Biochemist: The target is a glutaredoxin domain-containing protein from Stentor coeruleus, and the binder is a nanobody. Both are numbered sequentially along the chains shown.
Target sequence: MGCSCSGERGCEEPKDLTEPLFTEIVNSQIEEHEILLYTLAECEKCKKAKNILKQSGVEFEYFDLDKLQDDKKILYTLQKMTNYRKAPYFFYKGTYKGGLHDLEGLIQHGFIK
Starting nanobody, the first current lead: QVQLQESGGGLVQAGGSLRLSCAASGNTFSNYAMGWYRQAPGKEREFVAGIAKTTILLADSVKGRFTISRDNAKNTVYLQMNSLKPEDTAVYYCAAADRNTFEEYWGQGTQVTVSS

Predicted structure:
Amino acid sequence: MGCSCSGERGCEEPKDLTEPLFTEIVNSQIEEHEILLYTLAECEKCKKAKNILKQSGVEFEYFDLDKLQDDKKILYTLQKMTNYRKAPYFFYKGTYKGGLHDLEGLIQHGFIK
Amino acid sequence: QVQLQESGGGLVQAGGSLRLSCAASGNTFSNYAMGWYRQAPGKEREFVAGIAKTTILLADSVKGRFTISRDNAKNTVYLQMNSLKPEDTAVYYCAAADRNTFEEYWGQGTQVTVSS
């Protein structure tokens, strides 16, 4: 939790927190939702990403990981899947697209309406 | 909340087959990713197979021998175990994880014993 939004030191190599069932859940969510965010509710970049999508009026889904019981396992799953340690995790049409900056770019250029 | 009840375990000779069932009760079954784990005496519980909505994952040690499926109308997940080996001897646990909250639920386990 504490290392996901900032990306600074303090994100050590995770112990084996892998739960294969969580990987299958994330894969199914990515397939089910055209626009999907994994976020931390207290993360400023995550708040901005949600607001951008809400203001655009597009249909999207998000999961606030820091409000879930097993957030460390889920964050580890996302880090392994994306090779990235910072929230938000932005998925579009079944693929990882990055974070806030990448979402801003897609919205600005009209790829998401 | 979901409650899980395994069945179908037992004693089988090597090379044989068993089908485990896990019946789920409670809330909507389709909200859960379902899976099977196993624990042999003196070992850590290990993942065997999982099925979310349409995606399936099998542990390398069981690929080609085990299959997993679900029947949402019956609120049941199945583990078909073929070509069983003594190394498959373990207590097999059904697990469910809510796809929205990631809360985990576990059954009590069913013993599978594979004799040589």
The structures and binding effects we discuss are plausible, but all are computed predictions, not measurements. First edit: Phe102Met, in CDR3. Would it be a step backward for this binder?

Structural biologist: Yes, predicted binding worsens, and the current lead stays as it is. The binder's Phe102 packs against the target's Phe22, Ile25, Val26, Leu68 and Ile74, a greasy cluster. The model gives Met102 no dependable placement, so its new contacts can't be read. My inference is that methionine, though hydrophobic, misses the aromatic ring.

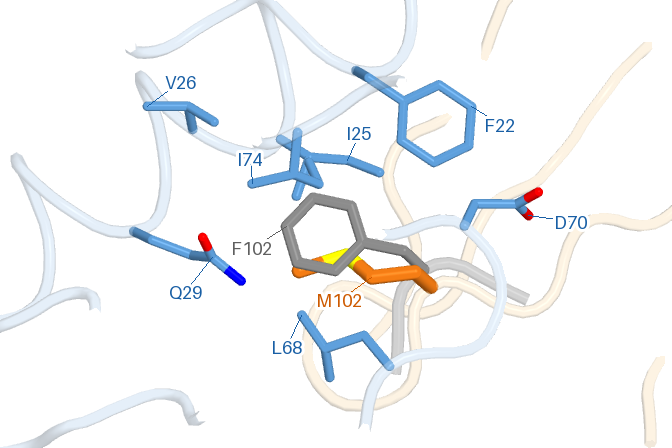
Binder edit Phe102Met, old side chain gray and new one orange, with target residues including Phe22, Ile25 and Ile74 in blue. These views use one predicted model apiece and draw its polar contacts as dashes; some don't hold up in repeat predictions, and the text doesn't count them.

Biochemist: Next, a triple mutant in CDR2: Thr54Glu/Thr55Ser/Leu57Asp. Would the binder bind better or worse after it?

Structural biologist: Better, and by a large predicted margin, so all three edits are carried forward. The contacts don't explain why. Thr54 hydrogen-bonds to the target's Glu31, while Glu54 holds no steady contact. Ser55 keeps Thr55's hydrogen bond to the target's Glu24. Leu57 packs on the target's Pro20 and Glu24; Asp57 keeps only Glu24, despite the like charge. With three edits together, none can take the credit alone.

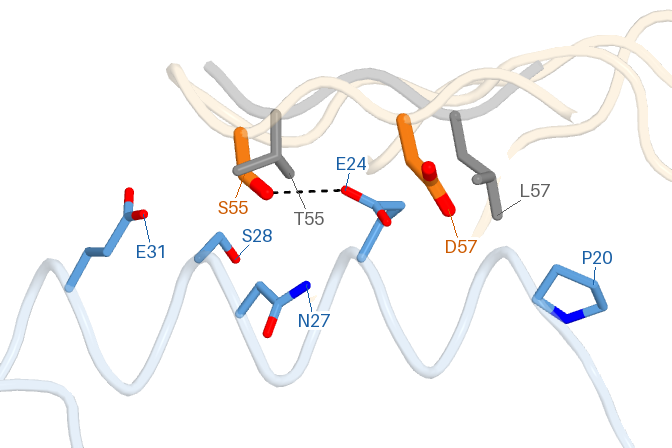
Binder edits Thr55Ser and Leu57Asp, with target residues including Pro20 and Glu24.

Biochemist: Now Met34Leu, in CDR1. Were the binder to carry it, how would it fare against the target relative to the current lead?

Structural biologist: Likely on par, so the lead is unchanged. Met34 only grazes the target's Leu21, and Leu34 does the same. The binder's Tyr37, a framework residue, picks up packing on Leu21, with no predicted benefit overall. Swapping one hydrophobic side chain for another at a light contact plausibly changes little.

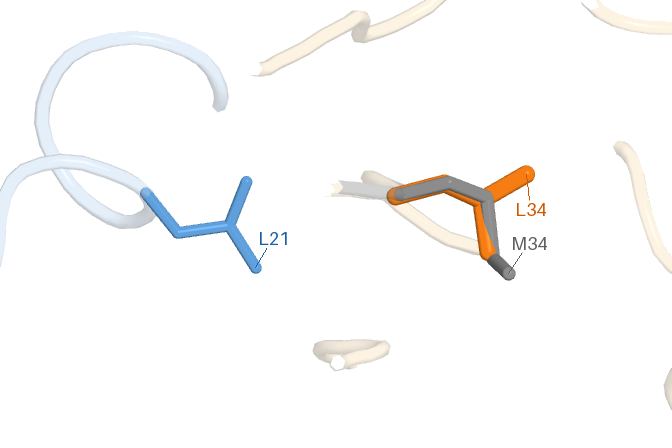
Binder edit Met34Leu, with the target's Leu21.

Biochemist: Quick sanity check on a CDR3 triple, Asp98Thr/Phe102Leu/Glu104Gln: gain, loss, or wash?

Structural biologist: Loss, and a large one by prediction; the lead stands. Before the change, Asp98 lightly touches the target's Ile25, Phe102 fills its greasy cluster, and Glu104 packs on the target's Glu19 and Phe22. Glu104 also pairs with Lys73 but sits near the like charges of Glu19 and Asp70. None of the three replacements is placed reliably. Losing the aromatic ring at 102 may contribute, but this mutant can't divide the blame.

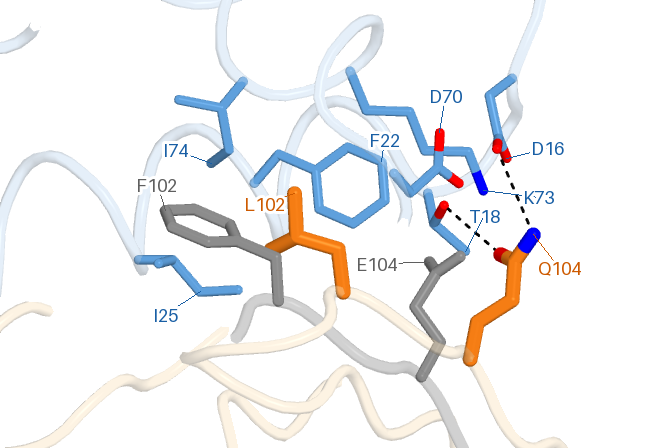
Binder edits Phe102Leu and Glu104Gln, with target residues including Phe22, Ile25, Asp70 and Lys73.

Biochemist: Suppose Lys53Tyr/Asn100His/Phe102Val were present, the first in CDR2 and the others in CDR3. Would this binder become a poorer binder of the target?

Structural biologist: Yes, a much poorer one, according to the prediction, so the lead is kept. In the lead, Lys53 forms a salt bridge with the target's Glu32, Asn100 lightly touches Gln29, Phe63 and Leu68, and Phe102 packs in its cluster. The new side chains have no trustworthy positions. Tyrosine can't replace lysine's positive charge, and valine is smaller than phenylalanine; either could hurt, but the edits aren't separated.

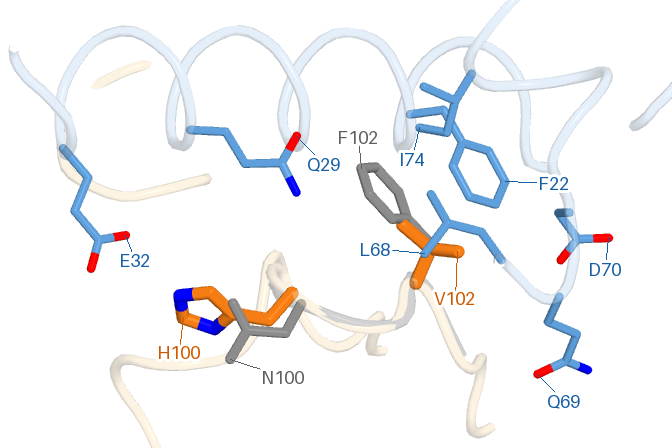
Binder edits Phe102Val and Asn100His, with target residues including Phe22, Gln29, Leu68 and Ile74.

Biochemist: Does Gly35Asn/Asp57Lys/Arg99Tyr, spread over CDR1, CDR2 and CDR3, make this binder a weaker binder of the target?

Structural biologist: Yes, far weaker in the prediction, and the lead remains. Gly35 only brushes the target's Leu21, and Asp57 packs on Glu24. Arg99 does much more: it packs on the target's Ile25, hydrogen-bonds to Ser28, pairs with Glu32, and its backbone hydrogen-bonds to Gln29. The replacements aren't confidently placed. Tyrosine lacks the charge to pair with Glu32, a likely cost, though the other two edits may share the blame.

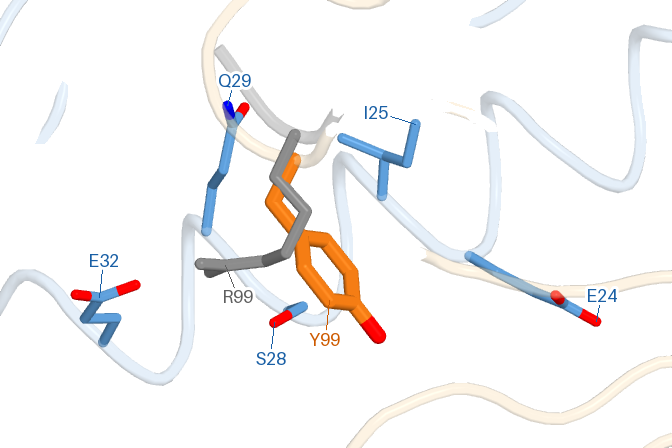
Binder edit Arg99Tyr, with target residues including Ile25, Ser28, Gln29 and Glu32.

Biochemist: Take Phe102Leu on its own, in CDR3. Would it be a step backward for this binder?

Structural biologist: Yes, predicted binding worsens greatly, and the lead keeps Phe102. Here the new side chain is placed: Leu102 still packs on the target's Phe22, Ile25, Leu68 and Ile74, adds Asp70, and loses Val26. Elsewhere, the binder's Tyr37 loses a hydrogen bond to the target's Glu19, and Ala97 loses its packing on Leu21. The missing aromatic ring is a reasonable inference, but the surviving contacts don't fully account for so large a drop.

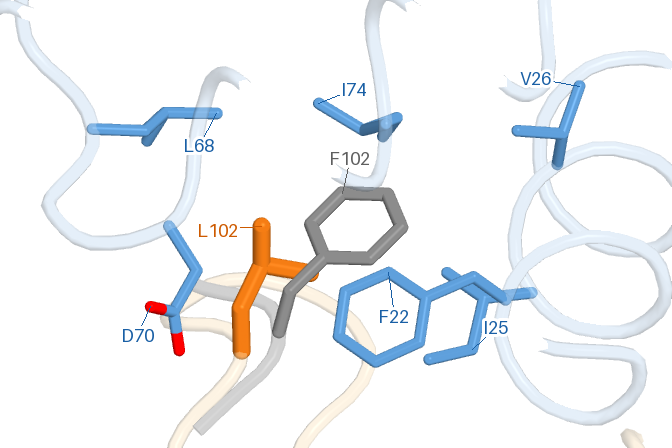
Binder edit Phe102Leu, with target residues including Phe22, Ile25, Val26, Asp70 and Ile74.

Biochemist: Another triple: Ala33Thr in CDR1 with Thr101Val/Phe102Asp in CDR3. Would the binder bind better or worse after it?

Structural biologist: Worse, apparently, and by a wide predicted margin; nothing is carried forward. Ala33 packs on the target's Leu21 and Ile25, Thr101 barely meets Leu68, and Phe102 sits in its greasy cluster. No replacement is positioned with confidence. A charged aspartate suits that cluster poorly, which may matter most, but the mutant doesn't isolate it.

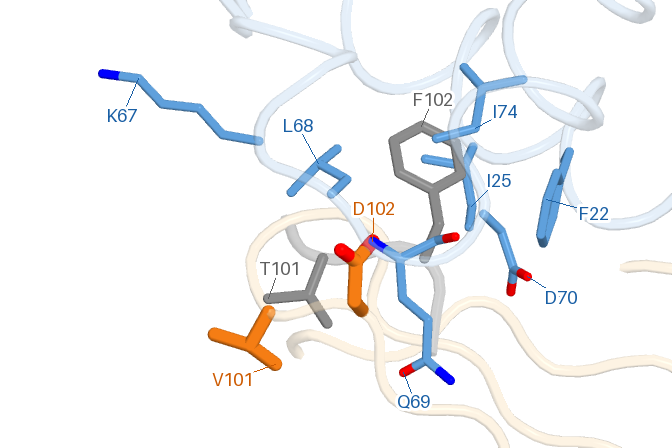
Binder edits Phe102Asp and Thr101Val laid onto the earlier design's pose, with target residues including Phe22, Ile25, Leu68 and Ile74.

Biochemist: Now Phe102Arg alone, in CDR3. Were the binder to carry it, how would it fare against the target relative to the current lead?

Structural biologist: Likely much worse, so the lead stays put. Phe102's packing on the target's Phe22, Ile25, Val26, Leu68 and Ile74 has no readable successor, because Arg102 isn't reliably placed. The inference is simple: a charged, non-aromatic side chain is a poor substitute for a ring among hydrophobic neighbors.

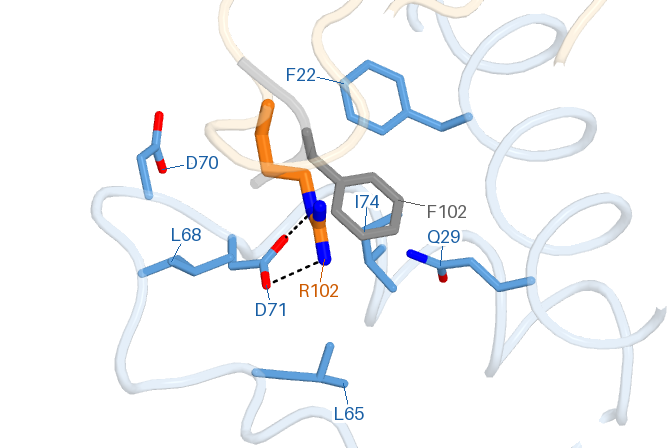
Binder edit Phe102Arg, with target residues including Phe22, Leu68, Asp70 and Ile74.

Biochemist: Quick sanity check on Gly35Leu, in CDR1: gain, loss, or wash?

Structural biologist: Loss, a large one in the prediction, and the lead keeps glycine. Gly35 barely reaches the target's Leu21, whereas Leu35 packs on Pro20, Leu21 and Glu24. Yet the binder's Tyr37 loses its hydrogen bond to the target's Glu19, and Phe102 loses Val26. Leucine's extra bulk probably disturbs its neighbors, so more contact at one position doesn't mean a better interface.

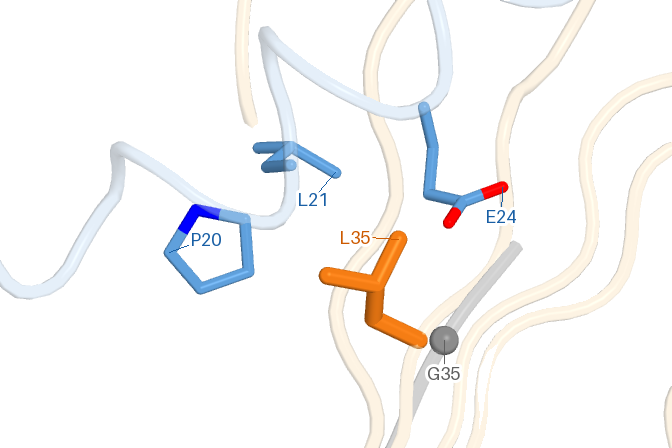
Binder edit Gly35Leu, with the target's Pro20, Leu21 and Glu24.

Biochemist: Suppose Asn100Arg, in CDR3, were present. Would this binder become a poorer binder of the target?

Structural biologist: No, a better one by prediction, and plainly so; Arg100 joins the lead. Asn100 makes only slight contact with the target's Gln29, Phe63 and Leu68. Arg100 packs on Phe63 and forms a salt bridge with Glu61. That opposite-charge pairing is the likely reason. The binder's Tyr37 also gains packing on the target's Pro20 and Leu21, while Ala33 loses Leu21.

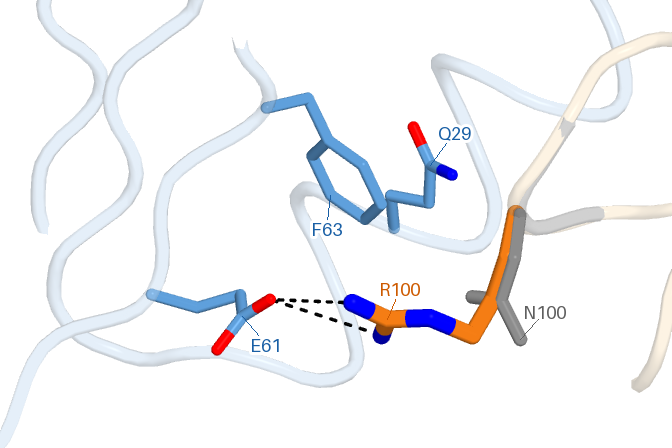
Binder edit Asn100Arg, with the target's Gln29, Glu61 and Phe63.

Biochemist: Same position, now Arg100Tyr. Does it make this binder a weaker binder of the target?

Structural biologist: Yes, weaker in the prediction, so Arg100 stays in the lead. Tyr100 still packs on the target's Phe63 but gives up the salt bridge with Glu61. Since tyrosine is uncharged, that lost pairing probably costs more than its ring repays. Nearby, the binder's Ala33 regains packing on the target's Leu21 while Tyr37 loses it.

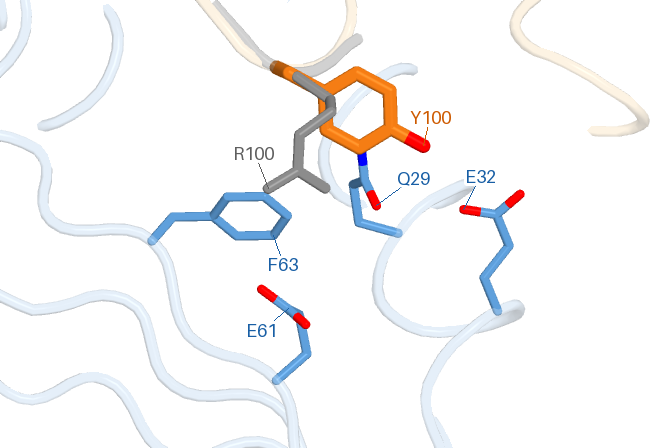
Binder edit Arg100Tyr, with target residues including Glu61 and Phe63.

Biochemist: Back to CDR2 with Asp57Leu, a single edit. Would it be a step backward for this binder?

Structural biologist: Yes, predicted binding worsens, and the lead retains Asp57. Leu57 packs on the target's Pro20 as well as Glu24, whereas Asp57 packs on Glu24 alone, with like charges close together. By those contacts leucine should look better. The binder's Tyr37 does lose packing on the target's Pro20 and Leu21, which may be part of the cost, but the preference for aspartate isn't really explained.

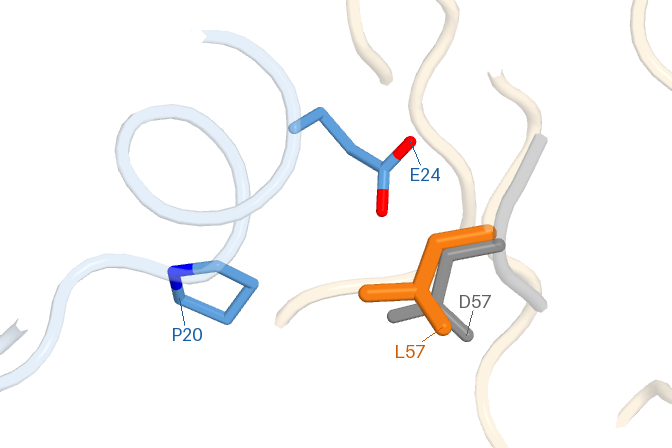
Binder edit Asp57Leu, with the target's Pro20 and Glu24.

Biochemist: Phe102Ile, in CDR3: would the binder bind better or worse after it?

Structural biologist: Worse, apparently, with a large predicted loss, so Phe102 is retained. The ring's packing on the target's Phe22, Ile25, Val26, Leu68 and Ile74 is again replaced by a side chain the model can't place confidently. Isoleucine is hydrophobic but smaller and not aromatic, so greasiness alone doesn't seem to be enough here.

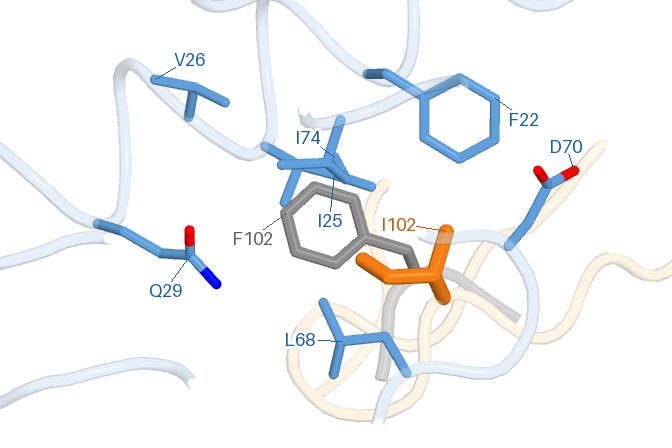
Binder edit Phe102Ile, with target residues including Phe22, Ile25, Val26, Leu68 and Ile74.

Biochemist: Now Glu104Thr, also in CDR3. Were the binder to carry it, how would it fare against the target relative to the current lead?

Structural biologist: Likely better, a plain predicted gain, so Thr104 enters the lead. Glu104 has a salt bridge with the target's Lys73 but lies near the like charges of Glu19 and Asp70. Thr104 makes only faint contact with Thr18 and Phe22. Relief from that repulsion may outweigh the lost salt bridge. The binder's Tyr37 also shifts from Pro20 and Leu21 to Leu17, packing there and hydrogen-bonding to its backbone, and the binder's Trp106 packs on Leu17 too.

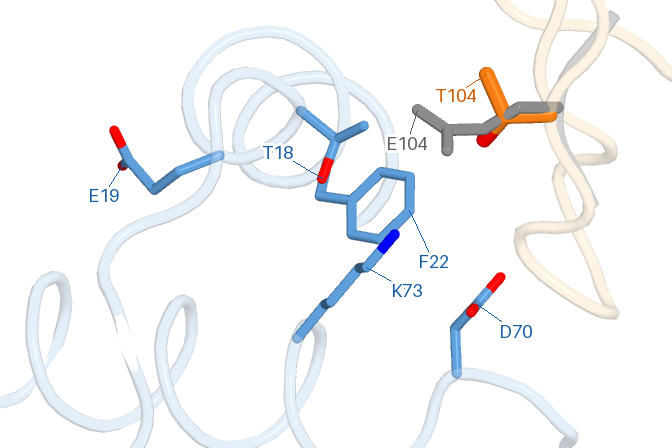
Binder edit Glu104Thr, with target residues including Thr18, Glu19, Asp70 and Lys73.

Biochemist: Quick sanity check on Ala97Thr, in CDR3: gain, loss, or wash?

Structural biologist: Loss, and a large one by prediction; the lead keeps Ala97. Alanine packs on the target's Leu21, while Thr97 has no steady contact, and the whole binder is predicted to sit differently on the target. Threonine is larger and more polar, so it may not be tolerated in that spot.

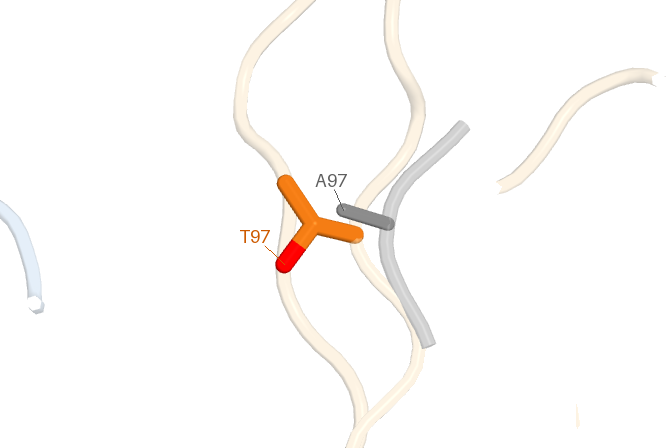
Binder edit Ala97Thr, with the old binder laid onto the new pose and no target residue close enough to be drawn.

Biochemist: So which design finishes as the overall best?

Structural biologist: The one carrying Thr54Glu/Thr55Ser/Leu57Asp, Asn100Arg and Glu104Thr. It is predicted to bind far better than the starting nanobody, with a confidently modelled interface.
Sequence of the best design: QVQLQESGGGLVQAGGSLRLSCAASGNTFSNYAMGWYRQAPGKEREFVAGIAKESIDLADSVKGRFTISRDNAKNTVYLQMNSLKPEDTAVYYCAAADRRTFETYWGQGTQVTVSS

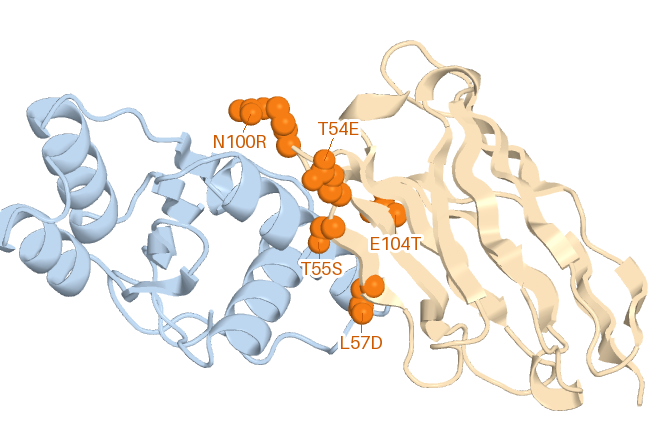
The whole final complex, target pale blue and binder pale orange, with the side chains that differ from the start as orange spheres.

Biochemist: What does this target want from a binder?

Structural biologist: The predictions favor an aromatic anchor at binder position 102, set against the target's Phe22, Ile25, Val26 and Ile74. Phenylalanine outperforms every replacement tried; leucine, isoleucine, methionine and arginine each fail alone, while valine and aspartate fail only in company.

Around it, they favor positive charge facing the target's acids. Arg100 pairs with Glu61, and both its gain over asparagine and its advantage over tyrosine support that. Arg99 pairs with Glu32 and also engages Ile25, Ser28 and Gln29; it looks worth keeping, though it was changed only alongside other edits. At 104, uncharged threonine is favored over glutamate, near the target's Glu19 and Asp70. Glutamine there was never tested alone.

Close to the target's Leu21, small residues do best: keep Gly35 and Ala97, since leucine at 35 and threonine at 97 each cost a lot in the predictions. Ala33 is probably similar, but its only replacement came in a group.

In CDR2, keep Ser55, which hydrogen-bonds to Glu24, and Asp57, which is favored over leucine for reasons the contacts don't show. The separate contributions of Glu54 and Ser55 remain unknown. Finally, leave the framework support in place: Phe47 on Pro20, and Tyr37 and Trp106 on Leu17. Above all, don't judge an edit by added contact alone: leucine at 35 or 57 touches more of the target, yet is predicted to bind worse.